A binder for this site on the cyanophage baseplate Pam3 plug gp18 domain-containing protein has to handle two kinds of chemistry. Much of the surface is lined with aspartates, which are costly to bury without hydrogen bond donors or positive charges. Beside them lies a patch of aromatic and aliphatic side chains.

The target: MITDDTDVWYIIKLALFNNLNYYNDVVIDGISCRFTFEYNERVGTRYLSIVTASGTVLLSQTPLFKEHELYLDVNADLIGIHECMIKLVKLDNLIDDDLLNWSDNYIIYIKGVFDDVYEDYLDLKKSLVI

The starting binder, a nanobody: QVQLVETGGGLVQAGGSLRLSCATSGFTFEYRNMGWYRQAPGKERELVASINPDEKAKYADSVKGRFTISRDNAKNTISLEMNSLKPDDTAVYYCNIVRPRPSRPDNWGQGTQVTVSS

Predicted structure:
Amino acid sequence: MITDDTDVWYIIKLALFNNLNYYNDVVIDGISCRFTFEYNERVGTRYLSIVTASGTVLLSQTPLFKEHELYLDVNADLIGIHECMIKLVKLDNLIDDDLLNWSDNYIIYIKGVFDDVYEDYLDLKKSLVI
Amino acid sequence: QVQLVETGGGLVQAGGSLRLSCATSGFTFEYRNMGWYRQAPGKERELVASINPDEKAKYADSVKGRFTISRDNAKNTISLEMNSLKPDDTAVYYCNIVRPRPSRPDNWGQGTQVTVSS
Repeated sequence: MITDDTDVWYIIKLALFNNLNYYNDVVIDGISCRFTFEYNERVGTRYLSIVTASGTVLLSQTPLFKEHELYLDVNADLIGIHECMIKLVKLDNLIDDDLLNWSDNYIIYIKGVFDDVYEDYLDLKKSLVI
Repeated sequence: QVQLVETGGGLVQAGGSLRLSCATSGFTFEYRNMGWYRQAPGKERELVASINPDEKAKYADSVKGRFTISRDNAKNTISLEMNSLKPDDTAVYYCNIVRPRPSRPDNWGQGTQVTVSS
């Protein structure tokens, strides 16, 4: 009866703000993370850093490109944040690729595997165990 | 720590209706696929309904069309509307996070007894 991607995967959709530099606190699978956004005028690109409340660095000043999948640092896996992908997703509208005024045109999409099912997830993938 | 509290069970005649409710805490409710399970004496616990974060529900064949699961992400609760109850629906009903292997998590509530008499 019941097998659903949401038994295994979480999805977080994070709204964006037009401030040049700002942060949000985001809870990923029970772990408090600070997402810090910085705008670089020279490049015209926004950068993301992610540090947990405990001080673990998950992403360090990484440029955000449209539709590009970013995977968190190996330290994320060690603290129970597994296969976590972050993507800057353009919303379905016809106006503006501008990363300066991005709040109406983009979101951050975060997808990962719940820690409490990660062992079962690996088994289900039928990796090289057999 | 995950906590799950089931309420709303009782004794009802066949053909009757009941509404179960589950209060949850200790986890990020809005991200989880949630479900109602039941366990009759001498039988294994079985999942009868689930509802994902997008409010899409799935049902066991034995309850499809009679049971309706819903969730309230603002209150961190799920509910089960049970209609056209049959004696075979008699069981202790439990709510929980839906996981690929139910035997891993140990965070079950006390459940709520539903008894359907003829």

Residues are numbered sequentially along each chain, without an antibody scheme. All structures and outcomes here were computed rather than measured, with each change judged by how a prediction rated the interface. Each variant was built on the best design so far, called the template.

## Variant 1: Y31L and R104K

The binder's Y31, in CDR1, rested against target I12 and F114, while R104 in CDR3 formed a salt bridge with target D120. The predicted consequence of changing both was stronger binding, and this became the template. L31 kept both hydrophobic partners and added target Y10, whereas K104 made no steady contact. Leucine may fit the patch better, though neither change was tested alone.

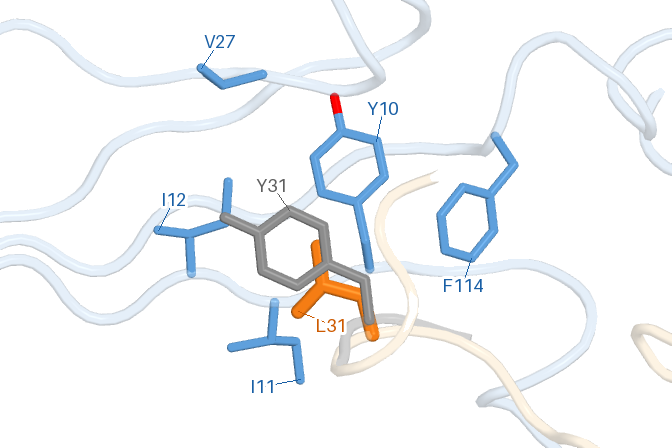
Y31L near target Y10, I12 and F114, with the old side chain gray, the new one orange and target residues blue. Throughout, dashed lines are the polar contacts of just the one model drawn; the text follows the consensus of the predictions, so the two can differ.

## Variant 2: F29L and V98I

F29 in CDR1 had no stable target contact, and V98 in CDR3 only grazed target T3 and D7. For this variant, predicted binding improved, and both changes were kept. I98 now packed against D7, while L29 stayed out of the interface. The larger I98 may have helped, but so might an indirect effect of L29 on its loop.

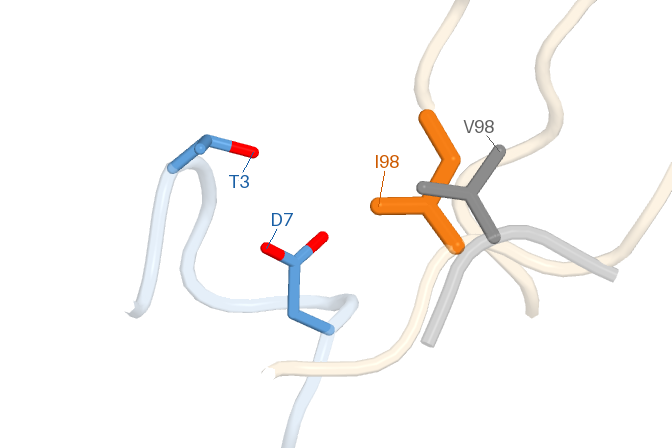
V98I beside target T3 and D7.

## Variant 3: R32Y and P100S

R32 in CDR1 lay against target F114 and paired with D116. P100 in CDR3 touched target D7, V117 and L124 and shared a backbone hydrogen bond with M1. With both replaced, modelled binding came out far weaker than for the template. No reliable binding arrangement emerged, plausibly because a salt bridge and proline's rigidity were removed together.

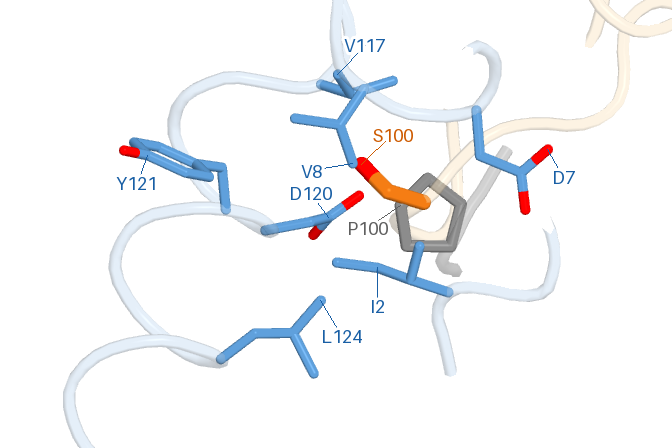
P100S laid onto the template's pose, near target I2, D7, V117 and L124.

## Variant 4: L31M and R101T

The binder's L31 sat against target Y10 and I12, and R101 in CDR3 formed salt bridges with target D120 and D123. The computed result was greatly weakened binding. M31 kept leucine's partners, and T101 still touched D120 but lost the salt bridges. These contacts do not settle whether the flexible methionine or the branched threonine was responsible.

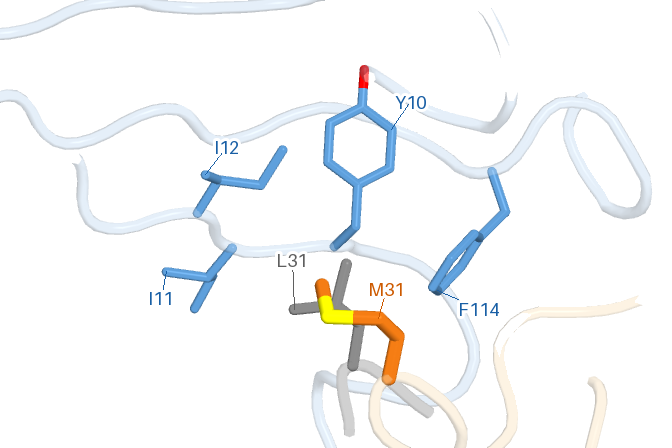
L31M beside target Y10, I12 and F114.

## Variant 5: R32L and P100S

Leucine replaced the arginine that met target F114 and D116, and serine again replaced the proline by target D7 and V117. Predicted binding deteriorated sharply, and the binder could not be placed with confidence. Because P100S was shared with variant 3, it could account for both results, whatever position 32 contributed.

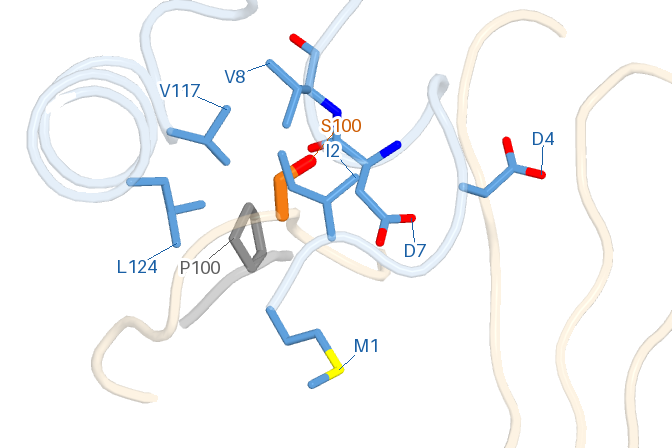
P100S overlaid on the template's pose, with target M1, D7, V117 and L124.

## Variant 6: R32E and P53L

The binder's R32 paired with target D116, and P53 in CDR2 rested on target T6. With these changes, expected binding fell far below the template's, and no dependable pose was found. Glutamate would probably repel D116, while losing proline may have loosened CDR2.

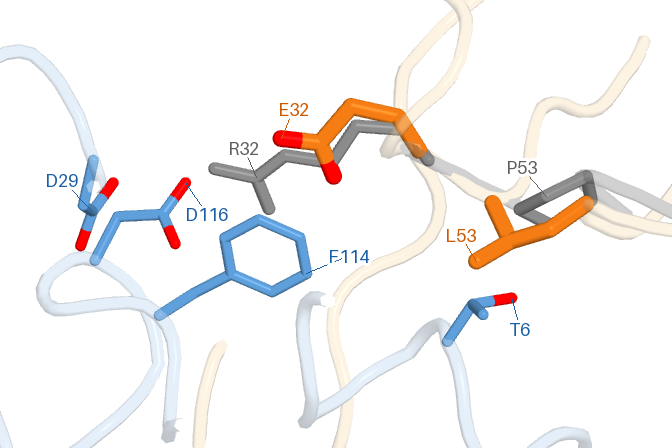
R32E and P53L on the template's pose, near target T6, F114 and D116.

## Variant 7: L31F, P53L and K58I

In the template, L31 met target Y10 and I12, P53 met T6, and K58 in CDR2 hydrogen-bonded to the backbone of target T3. The predicted consequence was much weaker binding, with the binder's position uncertain. Isoleucine's side chain cannot donate that hydrogen bond, although either of the other changes could also have hurt.

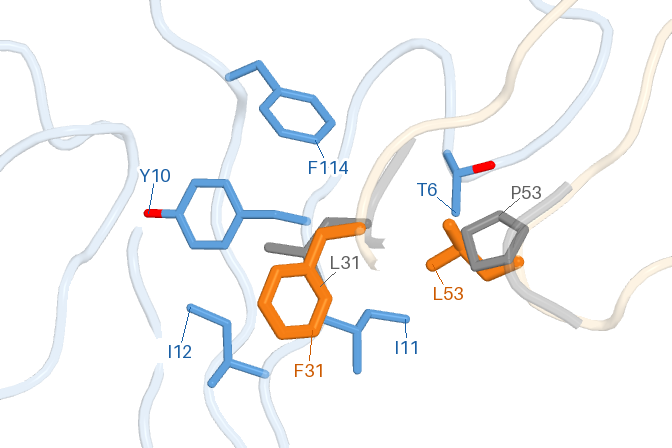
L31F and P53L on the template's pose, beside target T6, Y10 and I12.

## Variant 8: L31K and N52T

N52 in CDR2 both touched and hydrogen-bonded to target D4, while L31 covered the hydrophobic patch. For this variant, computed binding worsened greatly, leaving no trustworthy pose. Lysine would bring a charge onto the patch, and threonine may not reach D4 as asparagine did.

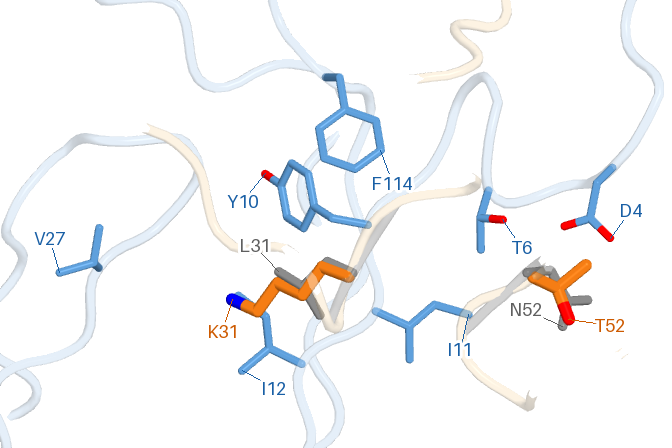
L31K and N52T laid onto the template's pose, near target D4, Y10 and I12.

## Variant 9: R32Q and N33D

Next to R32 and its salt bridge, the binder's N33 lay against target D4 and T6 and hydrogen-bonded to D7. With both changed, predicted binding came out far weaker, and the complex was poorly defined. The likely problem was electrostatic, since CDR1 lost a positive charge and gained a negative one while facing aspartates.

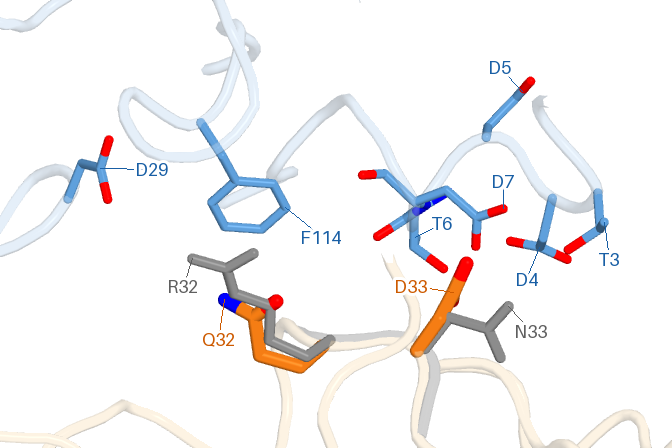
R32Q and N33D on the template's pose, with target D4, T6, D7 and F114.

## Variant 10: L31N and N52K

These changes replaced the leucine on target Y10 and I12 and the asparagine on target D4. The modelled effect was a large loss of binding, with no secure placement. Asparagine is probably too polar for the patch, and lysine, despite its complementary charge, may be too long for position 52.

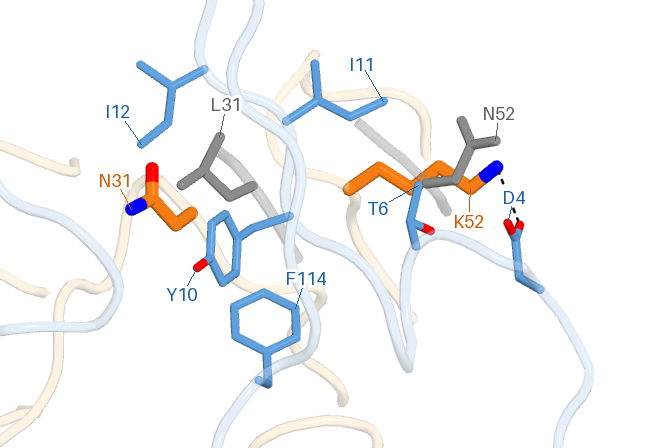
L31N and N52K near target D4, Y10 and I12.

## Variant 11: L31I and N52F

The binder's L31, on the hydrophobic patch, became its isomer, and N52, bonded to target D4, became aromatic. Expected binding deteriorated severely, and no clear pose emerged. Phenylalanine would crowd a carboxylate without offering a hydrogen bond, so this result says little about isoleucine alone.

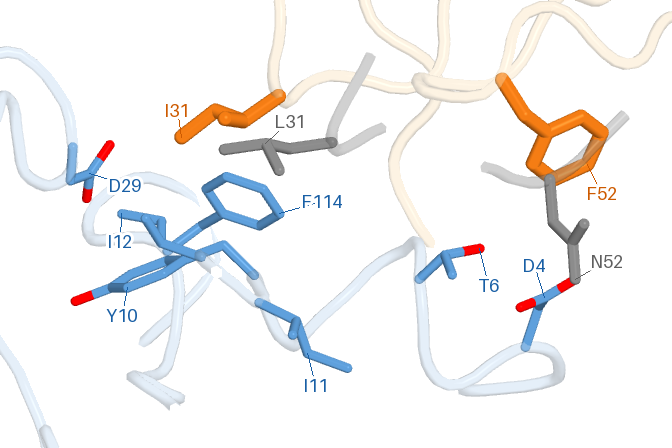
L31I and N52F with target D4, T6, Y10 and I12.

## Variant 12: N33H and K58T

The binder's N33 hydrogen-bonded to target D7, and K58 to the backbone of target T3. With these replaced, computed binding was far weaker than for the template. H33 kept D4 and D7 but lost T6, T58 had no steady partner, and the binder's unchanged N52 stopped packing against D4. Preserving the D7 bond was apparently not enough once the surrounding contacts loosened.

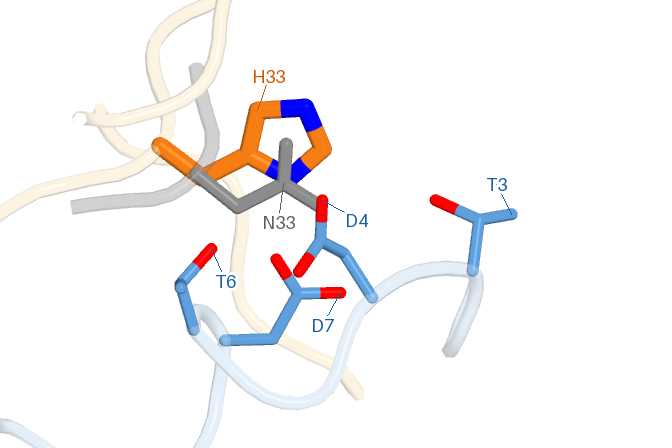
N33H among target T3, D4, T6 and D7.

## Variant 13: L31R, P53V and K104Y

L31 touched target Y10 and I12, P53 touched target T6, and K104 had no lasting contact. The predicted result was much weaker binding, without a reliable pose. A charged arginine on the hydrophobic patch is one plausible cause, but the three changes cannot be separated.

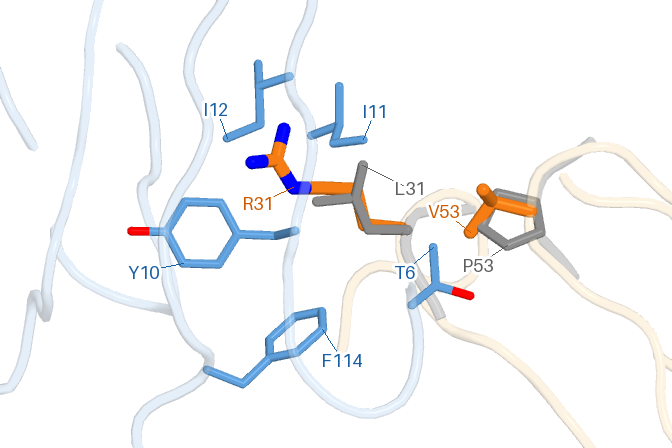
L31R and P53V on the template's pose, near target T6, Y10 and I12.

## Variant 14: N33D and N52D

The binder's N33 and N52 hydrogen-bonded to target D7 and D4, respectively. For this variant, modelled binding dropped steeply, and the binder's placement was unresolved. Aspartate is nearly the same shape as asparagine, which points to charge repulsion and lost hydrogen bond donors.

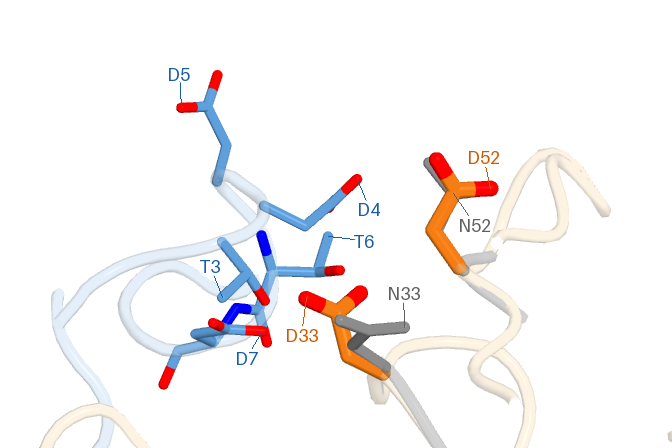
N33D and N52D overlaid on the template's pose, beside target D4, D5 and D7.

## Variant 15: T28S, I98V and R101N

T28 in CDR1 had no steady contact, I98 lay against target D7, and R101 paired with target D120 and D123. With these changes, predicted binding came out stronger, and all three were kept. S28 stayed out of the interface, the restored V98 packed against D7, and N101 only brushed D120. The contacts do not explain the gain, but R101's salt bridges were evidently dispensable here.

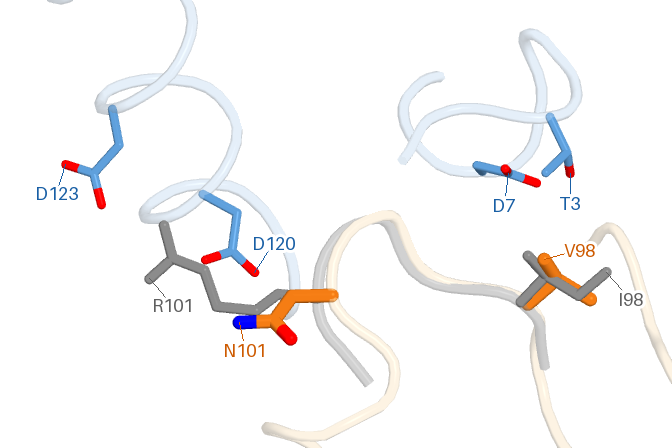
R101N and I98V with target T3, D7, D120 and D123.

## Variant 16: L31F and R32T

In the new template, L31 touched target Y10, I12 and F114, and R32 met F114 and D116. The computed consequence was greatly weakened binding, with no convincing pose. Phenylalanine may fit the patch less well, and threonine cannot form the salt bridge.

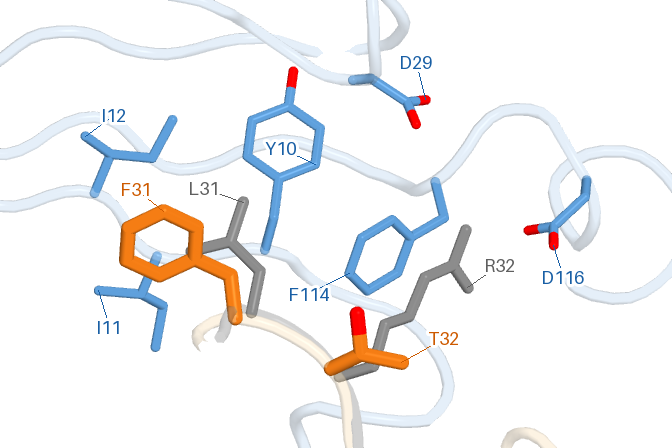
L31F and R32T on the template's pose, near target Y10, I12, F114 and D116.

## What this target wants

The best design was variant 15, carrying T28S, F29L, Y31L, R101N and R104K. It had a confidently modelled interface and far better predicted binding than the start.

Its sequence: QVQLVETGGGLVQAGGSLRLSCATSGFSLELRNMGWYRQAPGKERELVASINPDEKAKYADSVKGRFTISRDNAKNTISLEMNSLKPDDTAVYYCNIVRPNPSKPDNWGQGTQVTVSS

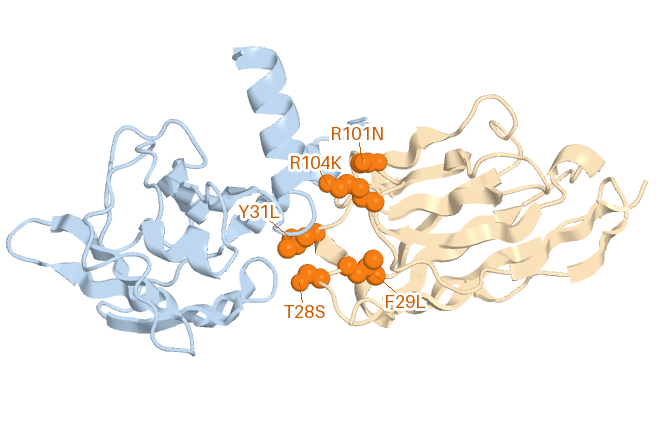
The final complex, with the target pale blue, the binder pale orange and side chains that differ from the start as orange spheres.

The predictions favor a medium-sized hydrophobic side chain, leucine, at binder position 31, against target Y10, I12 and F114. Next to it they favor R32, which both lies on F114 and pairs with D116. Facing target D7 and D4, they favor small neutral hydrogen bond donors, N33 and N52, supported by P53 on target T6 and K58 on the backbone of T3.

In CDR3, the best design placed V98 on target D7 and P100 against target I2, D7 and V117. Its R99, never varied, paired with target D116, and K104 ended up paired with target D120. Position 101 did not need a positive charge.

The predictions argue against acidic residues at 32, 33 and 52, polar or aromatic residues at 31, extra bulk at 33 or 52, and removing P53, K58 or P100. Since every variant combined changes, each of these preferences remains an inference.